The target is bacterial large ribosomal subunit protein uL23: MESRKIILKPVVTEASMADMDDKRYTFDVDTRATKTQVKKAIEEIFDVKVVKVNILNVRGKLKRMGRYAGYTKKRRKAIVTLSSDSKEIKLFEE

The starting antibody Fv, with heavy (HC) and light (LC) chains each numbered sequentially: VH: QVELVQSGAEVKKPGESLKISCKGSGYDFTEYYIGWVRQAPGKGLEWMGEIEPYEGSAEYSPSFQGQVTISADKSISTAYLQWSSLKASDTAMYYCARLNLDRNSADYWGQGTLVTVSS VL: DIALTQPASVSGSPGQSITISCTGTSSDIGGYNDVSWYQQHPGKAPKLMIYEVSNRPSGVSNRFSGSKSGNTASLTISGLQAEDEADYYCSSLGSTIILTVFGGGTKLTVL

The predicted pose of the binder on its target:
Amino acid sequence: MESRKIILKPVVTEASMADMDDKRYTFDVDTRATKTQVKKAIEEIFDVKVVKVNILNVRGKLKRMGRYAGYTKKRRKAIVTLSSDSKEIKLFEE
Amino acid sequence: QVELVQSGAEVKKPGESLKISCKGSGYDFTEYYIGWVRQAPGKGLEWMGEIEPYEGSAEYSPSFQGQVTISADKSISTAYLQWSSLKASDTAMYYCARLNLDRNSADYWGQGTLVTVSS
Amino acid sequence: DIALTQPASVSGSPGQSITISCTGTSSDIGGYNDVSWYQQHPGKAPKLMIYEVSNRPSGVSNRFSGSKSGNTASLTISGLQAEDEADYYCSSLGSTIILTVFGGGTKLTVL
């Protein structure tokens, strides 16, 4: 399983940015991804040590765009906690 | 040993504010939505809305939009249901429930909080 | 959005089987693939009995079974017992507003 097929993109919100101080990082992941797959993928991509993965499924939201009404796509988020002695993940440094 | 423990019964007058709570334990609080359900005396269950507890993003059923606020504090594994100005028609039992999105089911429920609003 | 219609009441004798229906407004929505059933005794919180039409959570008796045909989901209780006397609610996910919708509830009386 390719790590880039499991880890889709970083999620940057007020909540996730605050958590980076505690070495917690949030990613959109493949909708079938397991905690174990996410852990291995993040360790491989970023060369870090993961101690915990929390998974949250996110329901689609109603959106109205002119004459259309539809739902945003279902998403799967992973909140990844690094060990205290791990290096940080740099999401937006170039 | 998943448990949802709600705050105690409330007796209020119309126009007063109220915030009731639902504390989750025995699971990773940020992994499940919390829903709020109203049951007026002698009536059926009504889904009021739900909250995604990591971001704090709430969605409301149409009849409750603008009537209540649903919030969460993930640092203490607690969700809240709040009124700025209670009405007598808010008299009901209020449940919180843990929503399993993979199954679209409320698999664990709080014990309920009875809110009585009378003049 | 969808509405879920249940009979107001059903009754049965101990040992019989009974069925509670839950009829939706449209089969073109995913709502009937995500049907759940809840049991509620007086003064108590609801309890999940069936999810995804026919699946039982751990700890729920196999006397409870769920099925679906067309726009109607059914909860069947076999070997009816006095303890089964309760209110039963079906639920499904709305199609336009993707939130839980409950049926009106069915009072089961065990005679």
């Amino acid at each position: 399983m390719e790590s880039r097929k499991i880890i889709l993109k970083p999620v940057v919100t007020e909540a996730s940015m605050a958590d980076m101080d505690d070495k917690r990082y949030t990613f959109d992941v493949d909708t079938r991804a397991t905690k174990t797959q996410v852990k291995k993928a993040i360790e491989e991509i970023f060369d870090v040590k993961v101690v915990k993965v929390n998974i949250l499924n996110v329901r689609g939201k109603l959106k109205r765009m002119g004459r259309y009404a539809g739902y945003t796509k279902k998403r799967r988020k992973a909140i990844v906690t690094l060990s205290s002695d791990s290096k940080e993940i740099k999401l937006f440094e170039e | 040993q998943v448990e949802l423990v709600q705050s105690g019964a409330e007796v209020k007058k119309p126009g007063e504010s109220l915030k009731i709570s639902c504390k989750g334990s025995g699971y990773d609080f940020t992994e499940y939505y919390i829903g709020w359900v109203r049951q007026a005396p002698g009536k059926g269950l009504e889904w009021m809305g739900e909250i995604e507890p990591y971001e704090g993003s709430a969605e409301y059923s149409p009849s409750f939009q603008g009537q209540v606020t649903i919030s969460a504090d993930k640092s203490i594994s607690t969700a809240y249901l709040q009124w700025s100005s209670l009405k007598a028609s808010d008299t009901a039992m209020y449940y919180c429930a843990r929503l399993n999105l993979d199954r679209n089911s409320a698999d664990y429920w709080g014990q309920g909080t009875l809110v009585t609003v009378s003049s | 959005d969808i509405a879920l219609t249940q009979p107001a009441s059903v009754s049965g004798s101990p040992g019989q089987s009974i069925t509670i229906s839950c009829t939706g407004t449209s089969s073109d929505i995913g709502g009937y693939n995500d049907v759940s059933w809840y049991q509620q005794h007086p003064g108590k919180a609801p309890k999940l009995m069936i999810y995804e039409v026919s699946n039982r959570p751990s700890g729920v008796s196999n006397r409870f079974s769920g099925s679906k045909s067309g726009n109607t989901a059914s909860l069947t209780i076999s070997g009816l017992q006095a303890e089964d006397e309760a209110d039963y609610y079906c639920s499904s996910l709305g199609s336009t507003i993707i939130l839980t919708v409950f049926g009106g509830g069915t009072k089961l009386t065990v005679l």

All structures and outcomes here are predicted by a model, not measured in an experiment.

## Mutant 1

What does LC G30R/I98P, in CDR-L1 and CDR-L3, do to the starting design?

Prediction: The calculation favors it, and it becomes the template, the design on which further edits are made. LC P98 keeps the isoleucine's packing against target Y71, while its backbone hydrogen bond moves from target Y71 to R59. LC position 30 has no stable contact before or after, though neither edit can be credited alone.

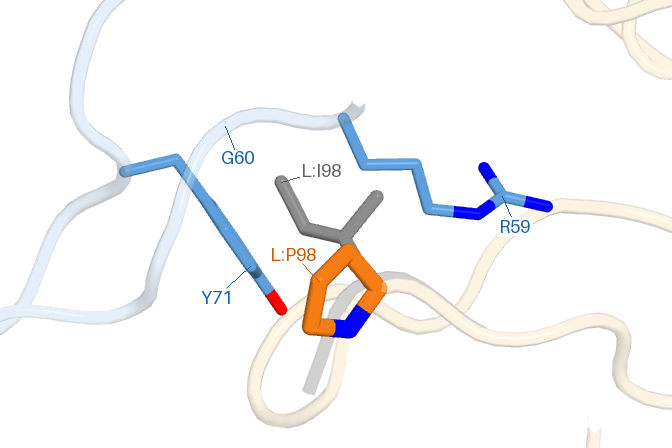
LC I98P is shown with target R59, G60 and Y71, with the old side chain gray, the new one orange and target residues blue. The close-ups each come from a single predicted structure, whose polar contacts are dashed; the text counts only contacts that most of the models share.

## Mutant 2

How does the conservative pair HC E52Q/LC I97V compare with the template?

Prediction: It scores about level, and the template stays. In CDR-H2, HC Q52 rests against target L56 as the glutamate does, suggesting that this contact needs no charge. LC position 97 loses its backbone hydrogen bond to target Y71, and a few HC contacts disappear, at no evident net cost.

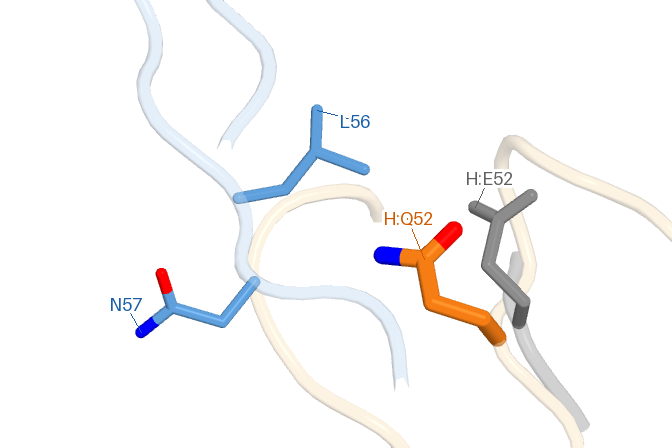
HC E52Q is shown with target L56 and N57.

## Mutant 3

What happens when HC E31Y puts an aromatic ring in CDR-H1?

Prediction: The mutant is predicted to bind far worse. HC E31 forms a salt bridge with target K35 and hydrogen bonds with target N54 and the I55 backbone. The model cannot place the mutant reliably, so lost charge and added bulk are only possible explanations.

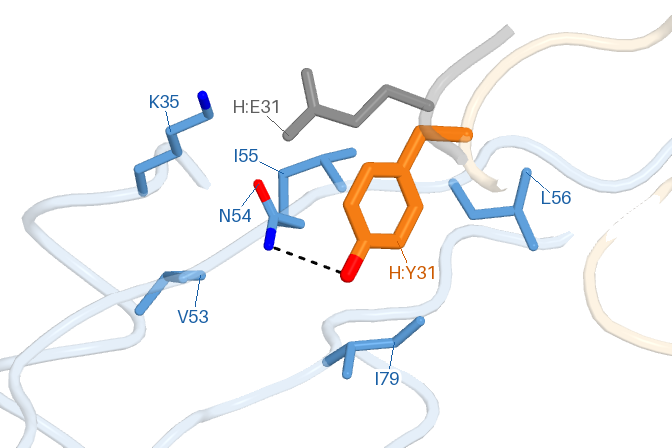
HC E31Y is shown with target residues including K35, N54 and I55.

## Mutant 4

What about a small residue there, as part of HC E31A/LC I97R?

Prediction: This pair comes out behind the template. HC A31 holds target I55 backbone to backbone but cannot make the glutamate's bonds to target K35 and N54, and HC D28 switches from target K52 to K35. LC R97 loses the backbone hydrogen bond to target Y71, so either edit may contribute.

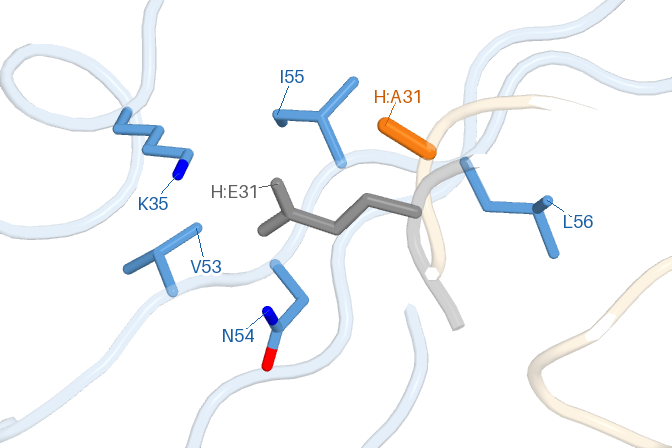
HC E31A appears with target K35 and V53 through L56.

## Mutant 5

How does CDR-L3 respond to LC L93D/L99I?

Prediction: The edits are predicted to be tolerated, without a gain, and are not kept. LC D93 turns a glancing contact with target R59 into a salt bridge, while LC I99 just grazes that arginine. HC E50 already pairs with it, so a second acid may add little.

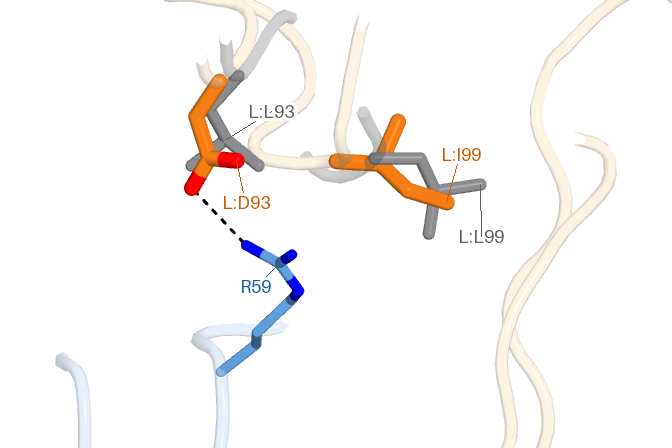
LC L93D/L99I is shown with target R59.

## Mutant 6

Does HC L101M, in CDR-H3, make a difference?

Prediction: The calculation is essentially indifferent, and leucine stays. HC L101 lies against target N57, V58 and R59, and methionine keeps the contacts with N57 and R59. A flexible hydrophobic side chain of similar size seems an adequate substitute.

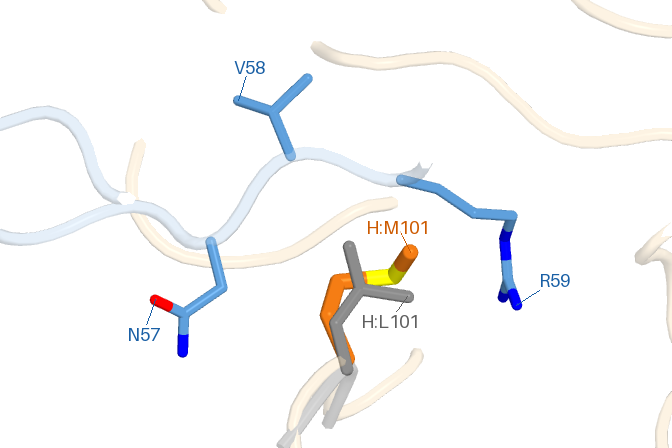
HC L101M is shown with target N57, V58 and R59.

## Mutant 7

What comes of adding acids to CDR-H3 and CDR-L1 with HC L99E/LC R30D?

Prediction: The mutant scores below the template. HC E99 gains a salt bridge with target R59, which the leucine only brushes, and LC position 30 still has no lasting contact. These contacts do not explain the decline, though burying a charge may cost more than the bridge returns.

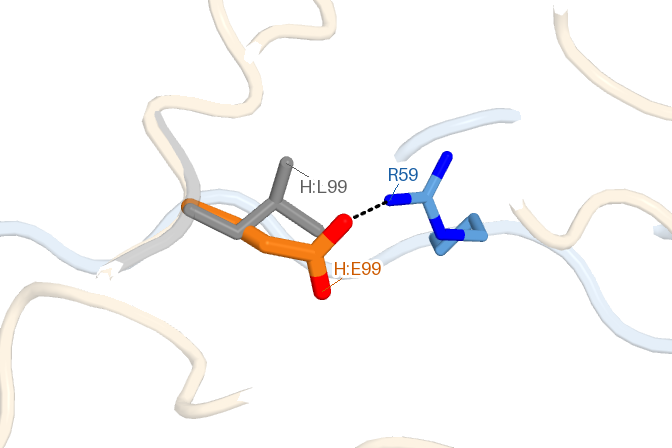
HC L99E appears with target R59.

## Mutant 8

How does a shorter acid fare alone, in HC L99D?

Prediction: It is strongly disfavored by the calculation. HC L99 has only marginal contact with target R59, yet the mutant has no dependable binding pose. Together with mutant 7, this suggests that acids suit the position poorly, perhaps because leucine supports the shape of CDR-H3.

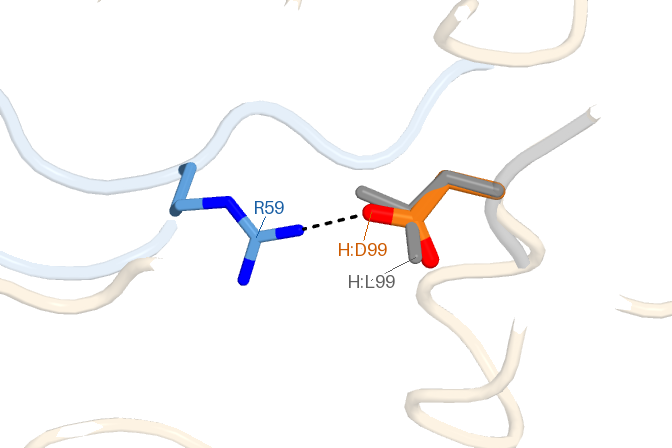
HC L99D is shown with target R59.

## Mutant 9

What follows when HC E55L swaps an acid for a hydrophobic residue in CDR-H2?

Prediction: The mutant is predicted to bind better and becomes the template. The glutamate's hydrogen bond to target T13 and salt bridge to K77 vanish, and the leucine only skims target L56. However, the pose shifts. HC T30 gains a hydrogen bond to the target I55 backbone, the HC E31 backbone bonds to target N57, and HC D28 leaves target K52 and N54 to replace HC E31 at target K35. The benefit plausibly comes from this rearrangement more than from leucine packing.

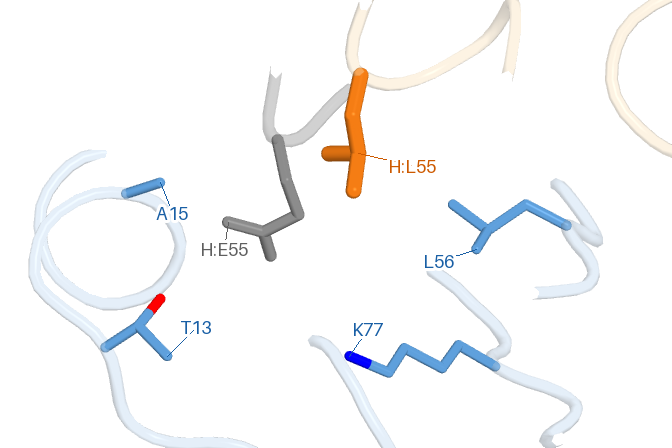
HC E55L is shown with target T13, A15, L56 and K77.

## Mutant 10

What is the effect of HC E50T/LC P98A, in CDR-H2 and CDR-L3?

Prediction: The pair is predicted to be severely damaging. In the template, target R59 is held by a salt bridge from HC E50 and a backbone hydrogen bond from LC P98, which also touches target Y71. No reliable complex emerges for the mutant. A weakened hold on the arginine is a likely cause, but the edits cannot be separated.

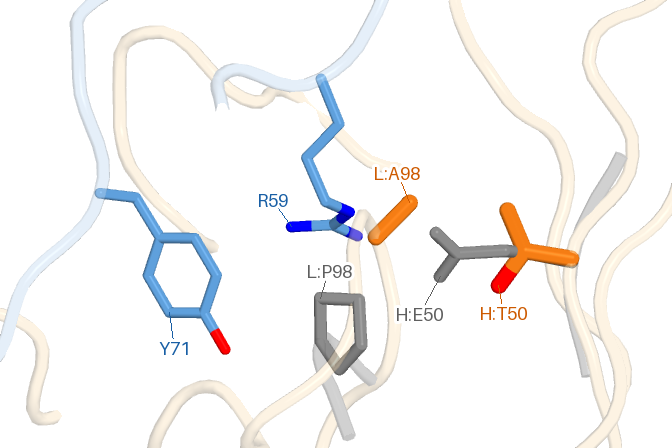
HC E50T/LC P98A is overlaid on the template's pose, with target R59 and Y71.

## Mutant 11

How does HC Y54E, replacing a CDR-H2 ring with an acid, turn out?

Prediction: It scores far below the template. HC Y54 covers target N54, L56 and I79, whereas glutamate reaches only L56 and I79. A carboxylate is probably a poor partner for these two hydrophobic side chains.

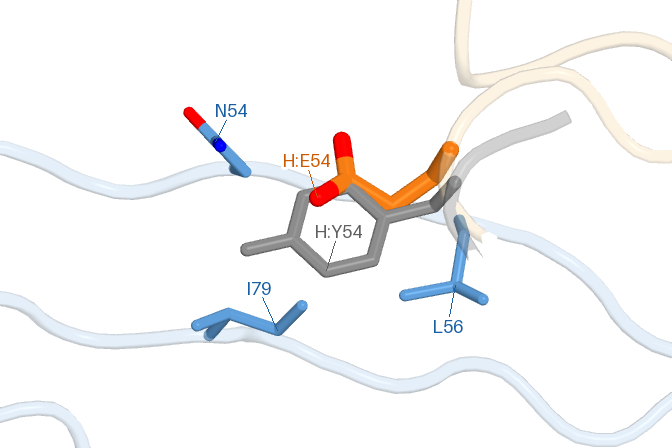
HC Y54E appears with target N54, L56 and I79.

## Mutant 12

What does a larger CDR-L3 side chain do in LC L93W?

Prediction: This mutant falls far behind in the prediction. LC L93 sits against target Y71 in the current template, and with tryptophan the model finds no convincing arrangement. Since the smaller aspartate is tolerated in mutant 5, albeit in the earlier pose, crowding is a reasonable guess.

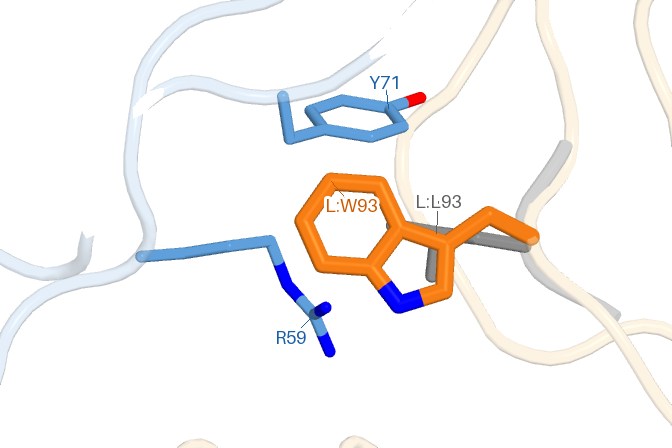
LC L93W is overlaid on the template's pose, with target R59 and Y71.

## Mutant 13

What if HC L101G removes a side chain from CDR-H3?

Prediction: Binding is expected to be much worse. HC L101 now spans target N57, V58, R59 and K74, while the glycine mutant cannot be placed with confidence. Given that methionine is tolerated, the position appears to need hydrophobic bulk, and glycine may also loosen the loop.

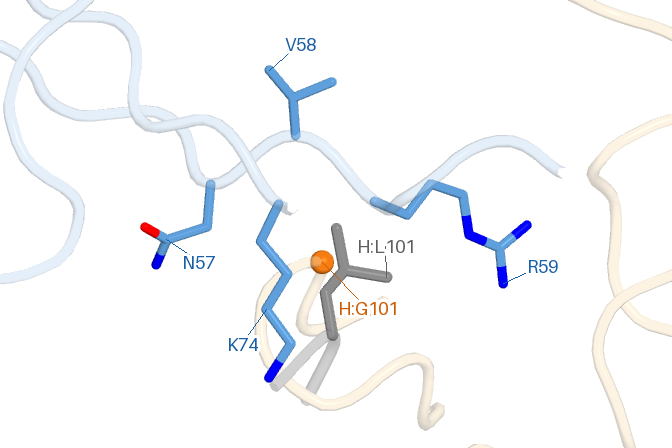
HC L101G is shown with target N57, V58, R59 and K74.

## Mutant 14

How does LC Y32V/P98W, taking an aromatic from CDR-L1 and adding one to CDR-L3, compare?

Prediction: The calculation disfavors it. LC V32 loses the tyrosine's packing against target A69 and G70. LC W98 reaches target L62 and still meets Y71, but gives up the backbone hydrogen bond to target R59. HC E52 also leaves target L56. The new packing apparently fails to offset these losses, though the share of each edit is unknown.

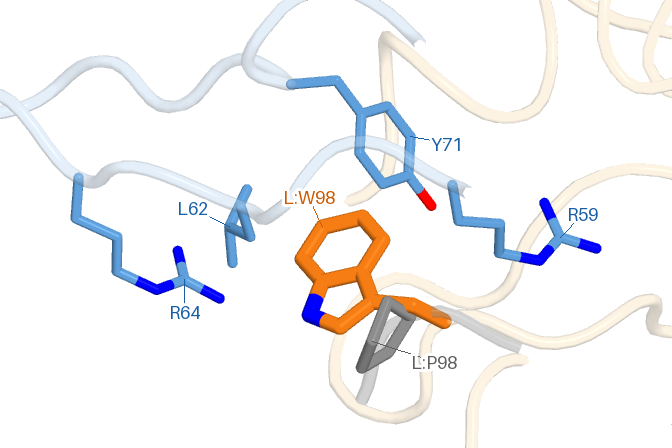
LC P98W appears with target R59, L62, R64 and Y71.

## Mutant 15

What does a smaller, more polar ring do in HC Y54H?

Prediction: The mutant is predicted to bind far worse. Histidine keeps the contact with target I79 but trades packing against N54 and L56 for hydrogen bonds to target D19 and T26. The pose shifts, restoring several starting contacts, while HC T30 loses target I55 and HC E31 loses target N57 and R76. As with glutamate, a more polar residue seems unable to replace tyrosine's broad packing face.

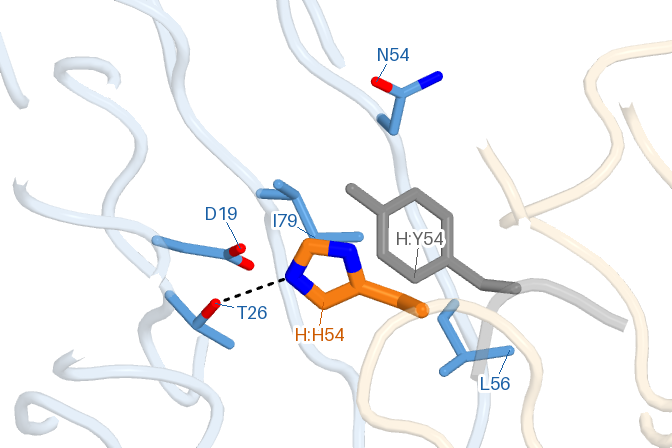
HC Y54H is shown with target D19, T26, N54, L56 and I79.

## Mutant 16

What results from HC S57K/R103Y, in CDR-H2 and CDR-H3?

Prediction: The pair comes out ahead and becomes the template. Neither position makes a persistent target contact before or after, so the contacts explain neither the gain nor which edit produces it.

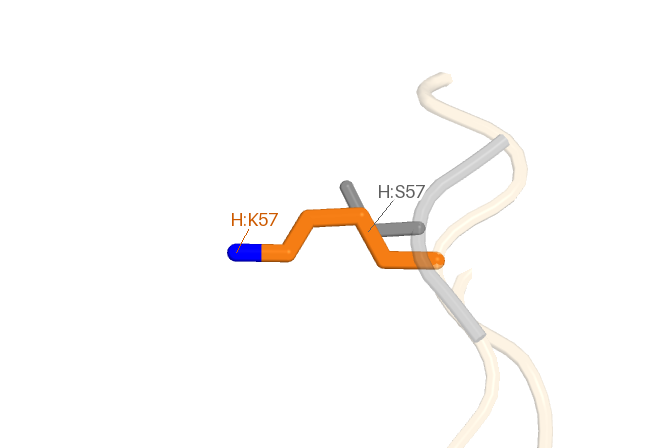
HC S57K is shown, with no target residue near enough to draw.

## Mutant 17

How does HC Y33L/E52A, in CDR-H1 and CDR-H2, fare?

Prediction: It scores far below the template and is not kept. HC Y33 lies against target V58 and R59 and hydrogen bonds to the R59 backbone, while HC E52 rests on target L56. The mutant yields no trustworthy pose. Leucine lacks the ring and hydroxyl, and alanine has little reach, so either loss could matter.

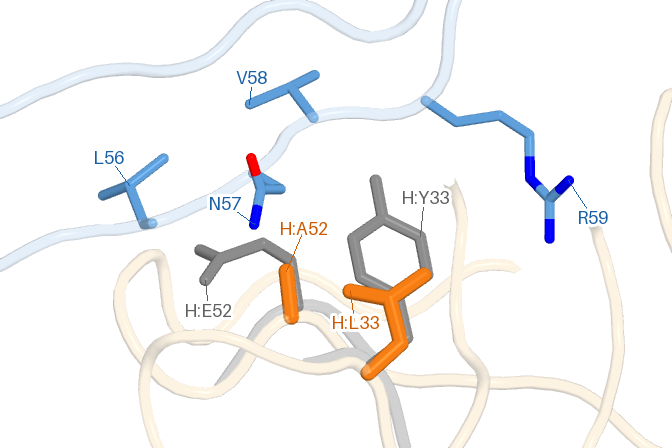
HC Y33L/E52A is overlaid on the template's pose, with target L56 through R59.

## The resulting design

The best design is mutant 16, which carries HC E55L/S57K/R103Y and LC G30R/I98P. It is predicted to bind far better than the start, with moderate confidence in the modelled interface.

Its sequence: VH: QVELVQSGAEVKKPGESLKISCKGSGYDFTEYYIGWVRQAPGKGLEWMGEIEPYLGKAEYSPSFQGQVTISADKSISTAYLQWSSLKASDTAMYYCARLNLDYNSADYWGQGTLVTVSS VL: DIALTQPASVSGSPGQSITISCTGTSSDIRGYNDVSWYQQHPGKAPKLMIYEVSNRPSGVSNRFSGSKSGNTASLTISGLQAEDEADYYCSSLGSTIPLTVFGGGTKLTVL

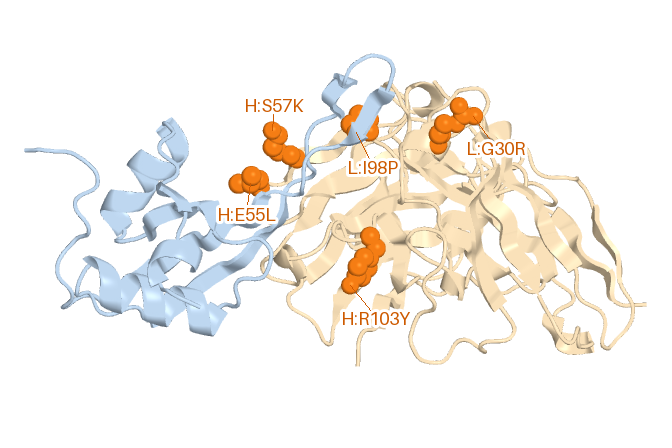
The whole final complex shows the target in pale blue, the binder in pale orange and the side chains that differ from the start as orange spheres.

## What this target wants

The predictions favor a binder that follows target N54 through R59 with packing and hydrogen bonds to the backbone. They prefer tyrosine at HC 54 over target L56 and I79, and a medium hydrophobic residue, leucine or methionine, at HC 101. Target R59 is surrounded by the ring of HC Y33, the acid of HC E50, polar HC N104 and the backbone of LC P98, although none of these is tested alone.

On one flank, LC Y32, L93 and P98 offer aromatic and aliphatic surfaces to target Y71. Elsewhere, the acids HC D28, E31 and D102 meet target K35, R76 and K74, respectively. Leucine is favored over glutamate at HC 55, apparently through its effect on the pose.

The predictions argue against acids at HC 99, glutamate or histidine at HC 54, glycine at HC 101, tyrosine at HC 31 and tryptophan at LC 93. They also give no reason to add further acids around target R59, since neither mutant that gains a salt bridge there comes out ahead.